The target is a RING-type domain-containing protein from Bdelloidea.

Target sequence: MVGYNSKNLDDIQSLYKCNCCLLILREPVQLIDCAHRMCQSCASDQSGNTITCAECGEQTMREKLILDRGFKNDMQTLLIICSLCSWTGLLNIYQNHLDQYHPNPICDSCSQKFNSVNDLNRHIQHDCEKITLNCPLKQIGCEEMVNI

Starting minibinder sequence: PSREEMIRFIRRMLIVFGVSEEDKRAFERGVERASDETVLFAYEAMKEISQVKYLRARRLHVRYLIAWLARQ

The predicted pose of the binder on its target:
Amino acid sequence: MVGYNSKNLDDIQSLYKCNCCLLILREPVQLIDCAHRMCQSCASDQSGNTITCAECGEQTMREKLILDRGFKNDMQTLLIICSLCSWTGLLNIYQNHLDQYHPNPICDSCSQKFNSVNDLNRHIQHDCEKITLNCPLKQIGCEEMVNI
Amino acid sequence: PSREEMIRFIRRMLIVFGVSEEDKRAFERGVERASDETVLFAYEAMKEISQVKYLRARRLHVRYLIAWLARQ
């Protein structure tokens, strides 16, 4: 799994976003050594006994990760614009909207069909070969292009 | 941050991004001979790459950075 995607993602404060997938936190865990947060699934995707913060590089022992239920509750009233349609609502009902209205989403870039919006978003993050972005390293000759 | 701290940060981001063992070894070869200025540039570049929206794109950009480092 990965975090929640939304059209208003850029308007969401950075403290509500996963430091790994850069999406809205899903089941946030706190990395106690740096206090940054990531999705529980993003932490589970890392192997080994330590979890590395993708923002600052500090490492936390896996057994010391804390599900941040209070922070999850604070997030429930975030205003969300659906990533796939014009629906607007609160985070606490967003998953119900996705399940009801987007049960079999399609990747716009590669046309592959998925069984959930979360599976689509994970595919976009990790696997889609048809998505490219401009390389931030143009000053050293990196000319990779974004495909929309 | 010191040279050692910057290199440690980059190594950790290579793990987080899930780059290949071949690319990790190429980084180690390149950084061994790199100047402090080159290491600082790679560190700042890695921070920019870490903000790229998609993880697969981060891997591709990191591969380019490692190849550049090898040419320095």

All structures and outcomes described here are computed predictions, not laboratory measurements.

## Variant 1: positions 9 and 58

With the binder swaps Phe9 to Leu and Arg58 to Asp, predicted association with the target deteriorates sharply. In the parent sequence, Phe9 in helix 1 rests against target Cys56 and Gly57, while Arg58 in helix 4 hydrogen-bonds to the backbone of target Cys20. The variant cannot be placed reliably on the target. Leu offers less surface and Asp cannot donate that bond, so either could be responsible.

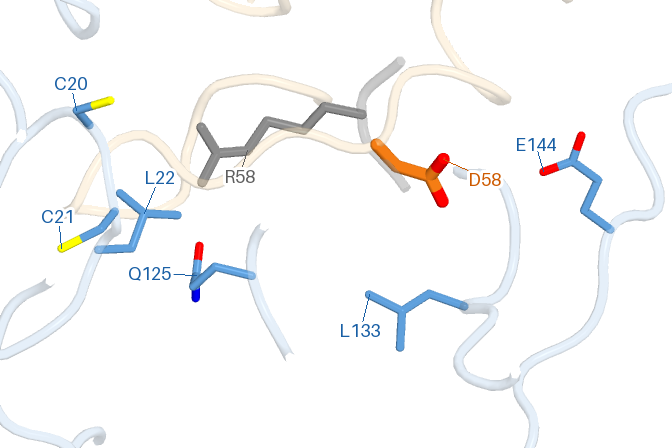
Arg58 to Asp is laid onto the parent's pose near target Cys20, Cys21 and Leu22, with the old side chain gray, the new one orange and target residues blue. Here and below, any dashes link polar atoms that lie close in one sampled model; some don't hold up in repeat predictions, and the text doesn't count them.

## Variant 2: position 57

After Ala57 to Glu, the binder is predicted to hold the target more loosely than the parent sequence does. This helix 4 position keeps its contact with target Leu133 and gains a hydrogen bond to the target's Asn134 backbone. Binder Leu60 also reaches that leucine as binder Tyr54 leaves it. These contacts do not explain the decline.

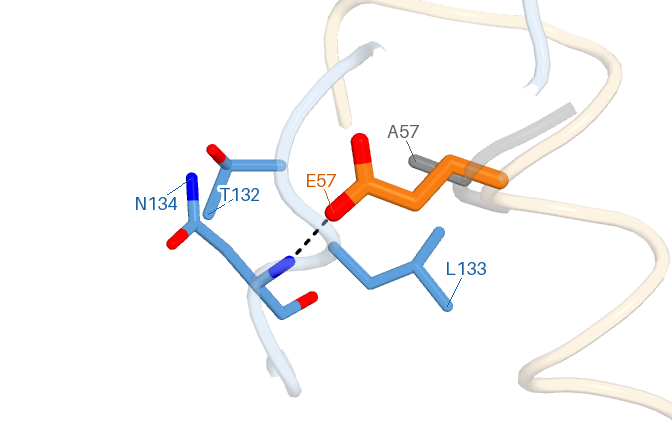
Ala57 to Glu is shown with target Thr132, Leu133 and Asn134.

## Variant 3: positions 59 and 60

Next to the parent sequence, the variant with Arg59 to Glu and Leu60 to Lys is expected to bind worse. The original helix 4 residues only graze target His126 and Glu144, respectively. Glu59 finds no lasting partner, while Lys60 lies against target Val146 and Ile148 and hydrogen-bonds to the Asn147 backbone. Binder Arg12 gains a salt bridge to target Glu58 but leaves target Thr52. New contacts evidently need not mean a better design.

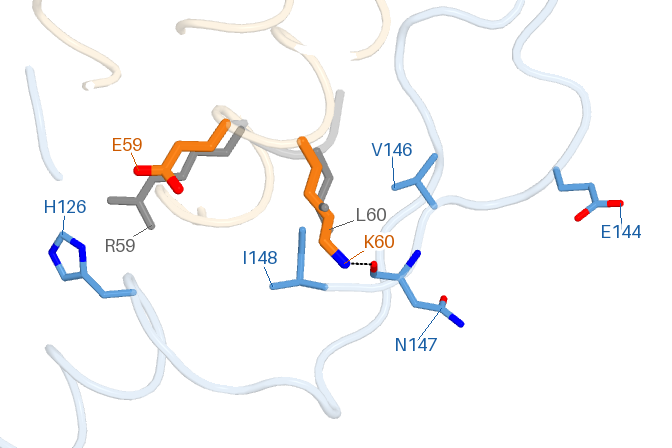
Arg59 to Glu and Leu60 to Lys appear with target His126, Glu144, Val146, Asn147 and Ile148.

## Variant 4: positions 53 and 56

The variant with Lys53 to Ile and Arg56 to Lys is thought to be less able to bind the target. In the parent sequence, both positions hydrogen-bond through their backbones to target Gln125, and Arg56 also lies against target His126, Asp127 and Glu129. No dependable pose emerges. Branched Ile may suit the loop before helix 4 poorly, or Lys may be an incomplete substitute for arginine's broad tip.

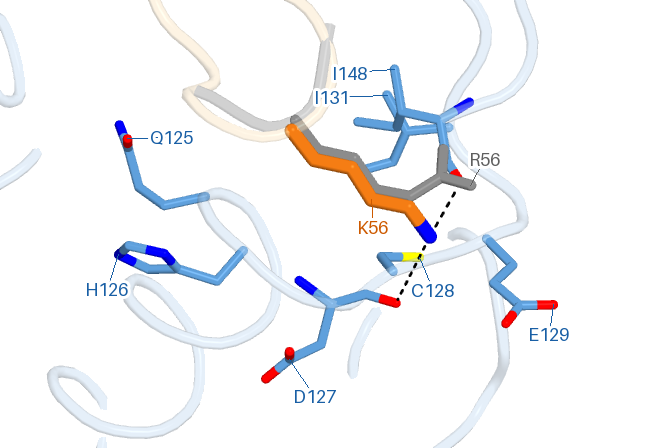
Arg56 to Lys is shown with target Gln125, His126, Asp127 and Glu129.

## Variant 5: position 12

The model suggests that Arg12 to Phe leaves affinity far lower than before. From helix 1, Arg12 lies along target Thr52, Gly57 and Gln59 and hydrogen-bonds to the Gly57 backbone. With Phe, the binder's placement becomes uncertain. This lone swap suggests that the site favors arginine's reach and hydrogen-bonding tip over a nonpolar ring.

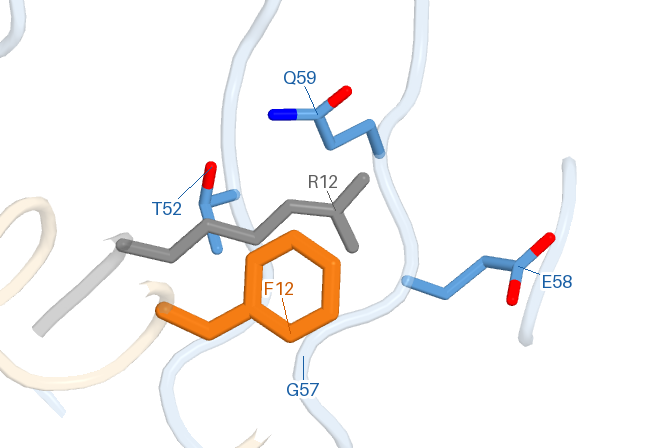
Arg12 to Phe appears beside target Thr52, Gly57, Glu58 and Gln59.

## Variant 6: position 13

With Met13 to Tyr, the modelled association deteriorates. Met13, also in helix 1, sits against target Ala54, and the variant has no trustworthy pose to compare. A flexible, nonpolar chain may fit this spot more easily than a rigid ring does.

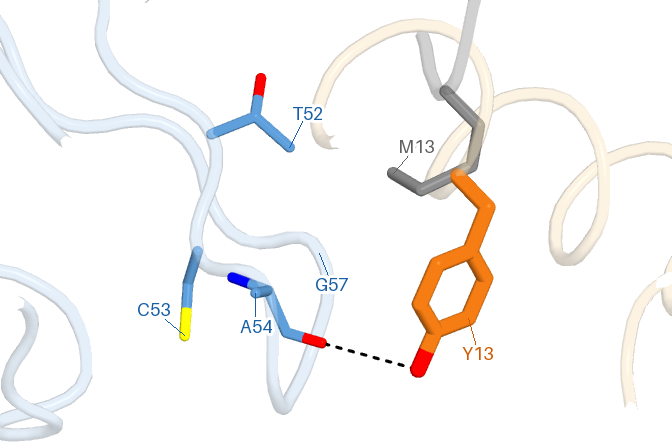
Met13 to Tyr is shown with target Thr52, Cys53 and Ala54.

## Variant 7: positions 53 and 55

After Lys53 to Arg and Leu55 to Phe, the binder is predicted to grip the target more tightly than the parent sequence does. Both positions keep their backbone hydrogen bonds to target Gln125. Arg53 adds hydrogen bonds to target Asn5 and Gln125 and rests on Leu23. Phe55, at the start of helix 4, touches target Cys20 as well as His126.

The larger side chains plausibly help by bridging parts of the target that are distant in sequence, though their shares cannot be separated. Both swaps enter the parent sequence.

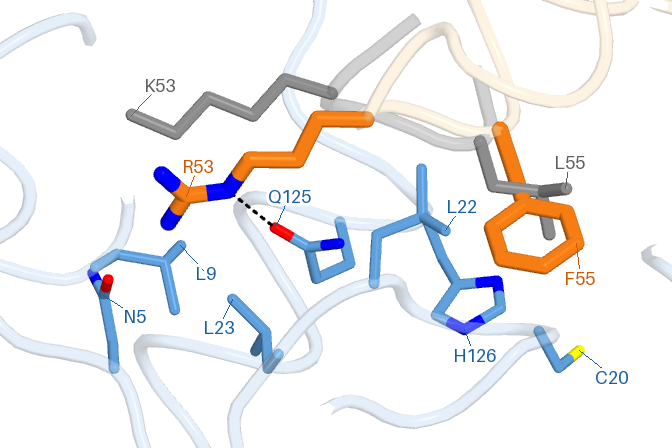
Lys53 to Arg and Leu55 to Phe appear with target Asn5, Cys20, Leu23, Gln125 and His126.

## Variant 8: positions 58 and 64

Next to the parent sequence, the variant with Arg58 to Ile and Tyr64 to Phe is predicted to bind much worse. Ile58 loses the hydrogen bond to the target's Cys20 backbone and makes no stable contact. Further along helix 4, Phe64 covers target Ile140, Gly141 and Cys142, where Tyr touched only Cys142. The lost bond is a plausible cause, but removing the tyrosine hydroxyl may also matter.

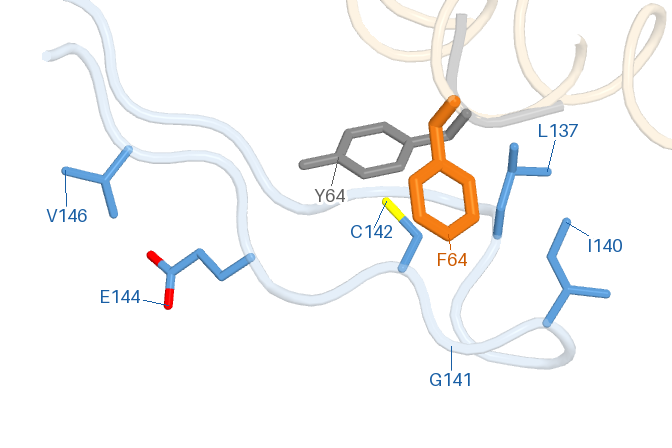
Tyr64 to Phe is shown with target Ile140, Gly141 and Cys142.

## Variant 9: position 61

His61 to Ala is thought to leave the binder better able to bind the target. His61 presses against target Cys135 and Pro136, whereas Ala only brushes Cys135, Leu137 and Met145. Since direct contact shrinks, the benefit may come from relieving crowding beneath helix 4 or from alanine's preference for helices. The swap is carried forward.

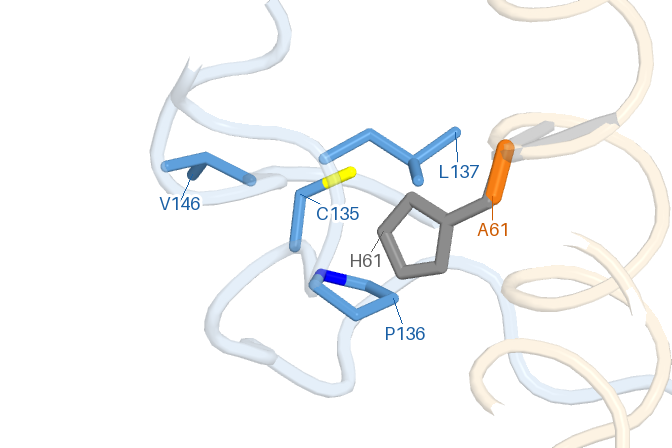
His61 to Ala appears beside target Cys135, Pro136 and Leu137.

## Variant 10: positions 12, 55, 57 and 60

The model suggests that Arg12 to Lys, Phe55 to Tyr, Ala57 to Arg and Leu60 to Phe together leave affinity far lower than before. Lys12 loses target Thr52 and the hydrogen bond to the target's Gly57 backbone. Tyr55 and Arg57 add hydrogen bonds to the backbones of target Cys21 and Ile131, respectively, and Phe60 keeps the contact with target Met145. Positive charge alone may be insufficient at position 12, although any of these swaps could contribute.

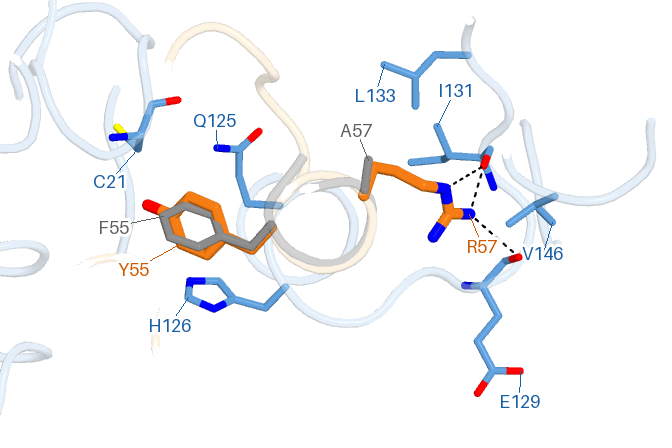
Phe55 to Tyr and Ala57 to Arg are shown with target Cys21, His126, Ile131 and Leu133.

## Variant 11: positions 12, 13, 55 and 58

With Arg12 to Lys, Met13 to Thr, Phe55 to Gln and Arg58 to Leu, predicted association falls steeply. No convincing pose remains. The swaps remove both arginines that bond to the target backbone at Gly57 and Cys20, and put polar groups where Met13 meets target Ala54 and Phe55 meets target Cys20 and His126. Several footholds are probably disturbed at once.

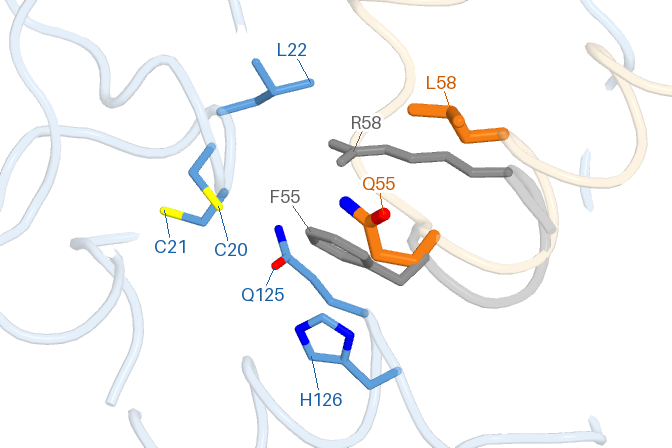
Phe55 to Gln and Arg58 to Leu appear with target Cys20, Cys21, Gln125 and His126.

## Variant 12: positions 12, 54, 57 and 65

After Arg12 to Ile, Tyr54 to Leu, Ala57 to Glu and Leu65 to Ile, the binder's computed hold is far looser than that of the parent sequence. Ile12 touches target Thr52 and Gly57 but cannot make arginine's hydrogen bond. Leu54 keeps target Ile124 while losing Ile131 and Leu133. Glu57 only skims the target, and Ile65 loses an already faint contact. The binder also shifts, and its Phe9 and Met13 leave their partners, suggesting that helix 1 is less well anchored.

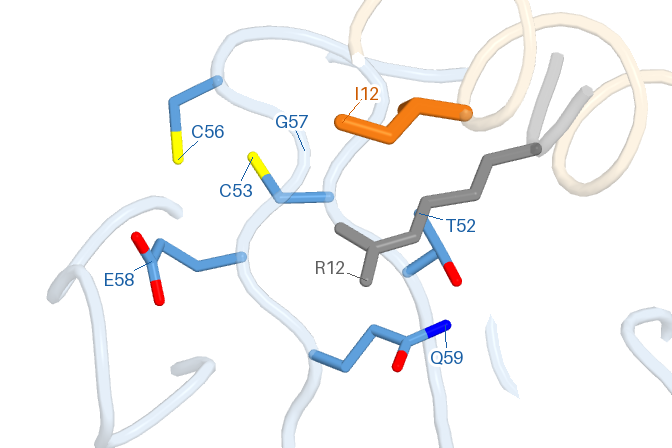
Arg12 to Ile is shown with target Thr52, Gly57 and Gln59.

## Variant 13: position 57

Next to the current parent sequence, the Ala57 to Glu variant is expected to bind about equally well. Glu retains target Leu133, adds contact with Asn134, and hydrogen-bonds to the backbones of Asn134 and Cys135. The cost of moving a charged group out of water may offset these gains. The same swap was unfavorable in variant 2, so its effect seems to depend on surrounding residues. It is not adopted here.

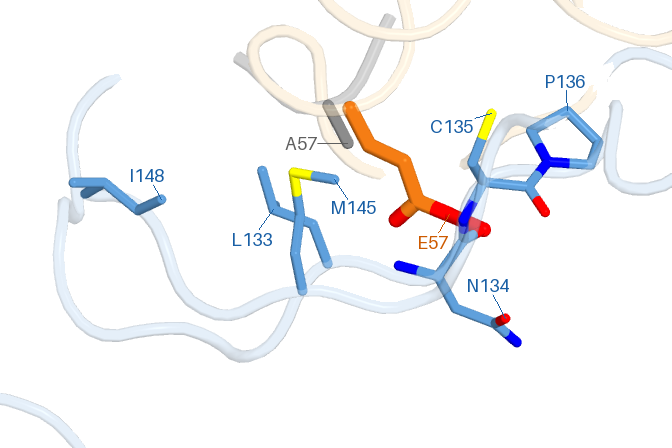
Ala57 to Glu appears with target Leu133, Asn134 and Cys135.

## Variant 14: positions 30, 38, 52 and 57

The variant with Gly30 to Ala, Thr38 to Asp, Val52 to Thr and Ala57 to Glu is thought to be better able to bind the target. Positions 30 and 38, in helices 2 and 3, have no lasting target contact before or after. In the loop, Thr52 only grazes target Pro136, on which Val rested. Glu57 again bonds to the target's Asn134 backbone, and binder Ala45, Glu48 and Leu60 pick up target Leu137, Pro136 and Cys142, respectively.

Glu57 alone made little difference, so the other swaps probably contribute, perhaps by steadying the fold or adjusting how it sits. All four are carried forward.

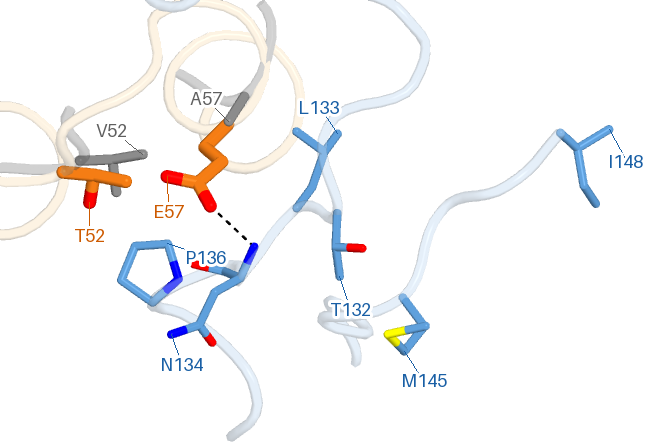
Ala57 to Glu and Val52 to Thr are shown with target Leu133, Asn134 and Pro136.

## Variant 15: position 61

The model suggests that Ala61 to Leu leaves affinity much lower than before. Ala61 now nestles against target Pro136 and Leu137. Leu keeps Pro136 but trades Leu137 for Cys142, and binder Arg56 loses its hydrogen bond to the target's Cys128 backbone. Taken with variant 9, this suggests that bulk here keeps helix 4 from seating well.

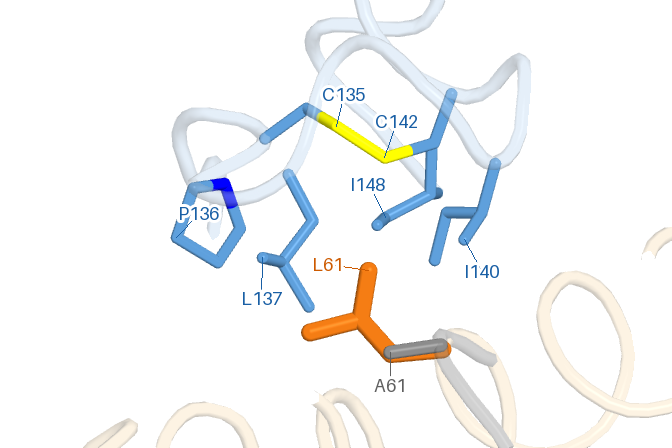
Ala61 to Leu appears with target Pro136, Leu137 and Cys142.

## Variant 16: positions 12, 13, 16 and 58

With Arg12 to Glu, Met13 to Ile, Val16 to Met and Arg58 to Pro, the modelled association deteriorates greatly. The variant has no reliable placement. Glu12 reverses the charge and cannot donate arginine's hydrogen bonds to target Gly57 and Gln59, while the swaps at 13 and 16 reshape the surface facing target Ala54 and Thr52. Pro58 cannot supply the bond to target Cys20 and may distort helix 4.

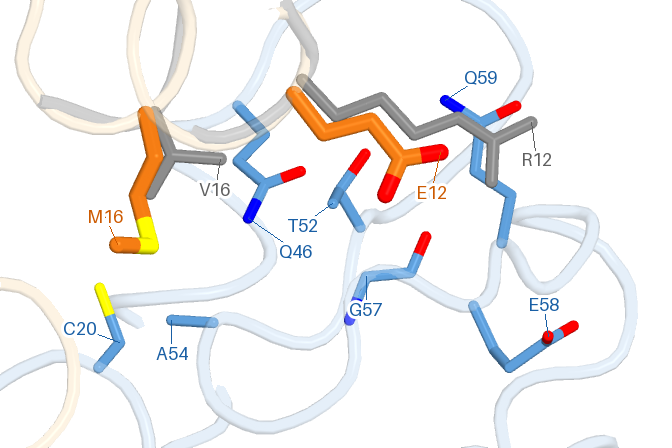
Arg12 to Glu and Val16 to Met are laid onto the parent's pose near target Thr52, Ala54, Gly57 and Gln59.

## Variant 17: positions 16, 53, 57 and 64

After Val16 to Phe, Arg53 to Pro, Glu57 to Ala and Tyr64 to Phe, the binder is predicted to hold on more loosely than the parent sequence does. Phe16 spreads from target Thr52 onto Cys20, Gln46 and Ala54, and Phe64 adds target Ile140. However, Pro53 loses the hydrogen bonds to target Asn5 and Gln125, and Ala57 loses the one to target Asn134. The extra packing apparently does not make up for these losses.

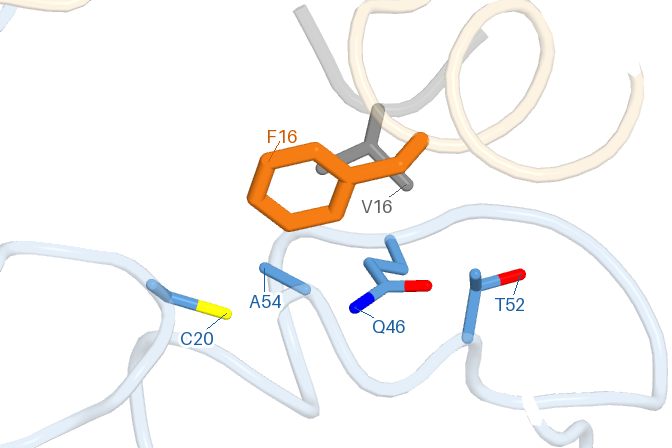
Val16 to Phe is shown with target Cys20, Gln46, Thr52 and Ala54.

## Variant 18: positions 53 and 54

Next to the parent sequence, the variant with Arg53 to Asp and Tyr54 to Phe is expected to bind far worse. Asp53 retains the backbone bond to target Gln125 but loses the side-chain bonds to Asn5 and Gln125. Phe54 stays on target Ile124 and Ile131 but leaves Gln125. Short, acidic Asp is a likely culprit, though the missing hydroxyl may share the blame.

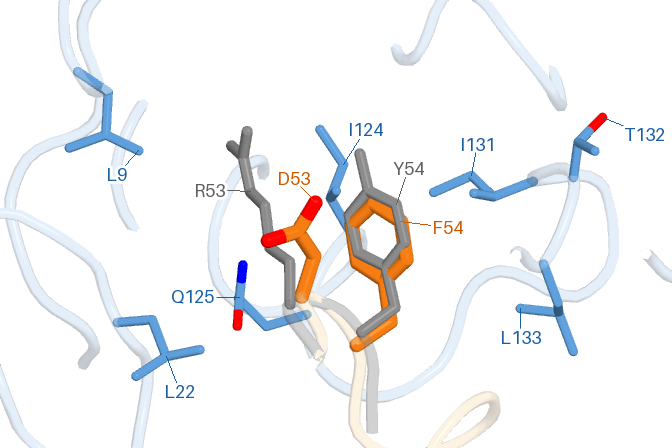
Arg53 to Asp and Tyr54 to Phe appear with target Ile124, Gln125 and Ile131.

## What the target favors

The best design overall is variant 14, with a confidently modelled interface and much better predicted binding than the start. It carries Gly30 to Ala, Thr38 to Asp, Val52 to Thr, Lys53 to Arg, Leu55 to Phe, Ala57 to Glu and His61 to Ala.

Final sequence: PSREEMIRFIRRMLIVFGVSEEDKRAFERAVERASDEDVLFAYEAMKEISQTRYFRERRLAVRYLIAWLARQ

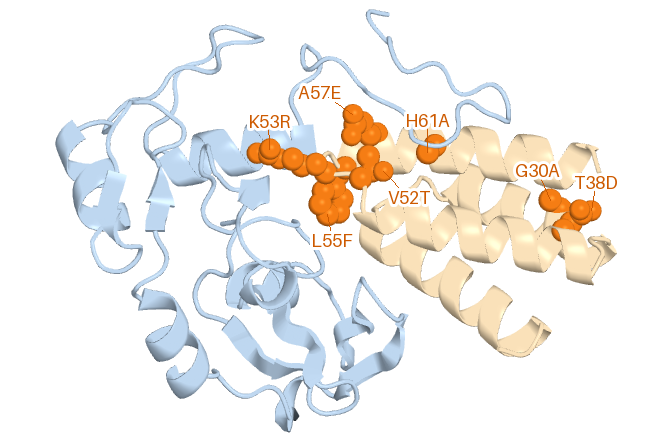
The final complex shows the target in pale blue and the binder in pale orange, with side chains that differ from the start as orange spheres.

In the binder's helix 1, the predictions favor Arg12, hydrogen-bonded to target Gly57 and Gln59, with nonpolar Phe9, Met13 and Val16 alongside. Around the start of helix 4, they favor Arg53 reaching target Asn5 and Gln125, aromatic Tyr54 and Phe55 beside target Ile124 and His126, and Arg58 bonded to the target's Cys20 backbone. Much of this evidence comes from combined swaps.

Position 61 does best with a small side chain against target Pro136 and Leu137. Binder Phe41, Ile49, Tyr64, Leu65 and Trp68 supply largely nonpolar cover for the target loop from Leu137 to Cys142, though none was tested alone. Glu57 is tolerated depending on its context.

The predictions argue against replacing the arginines at 12, 53 and 58, putting Tyr at 13, adding bulk at 61, or choosing a swap merely because it adds contacts.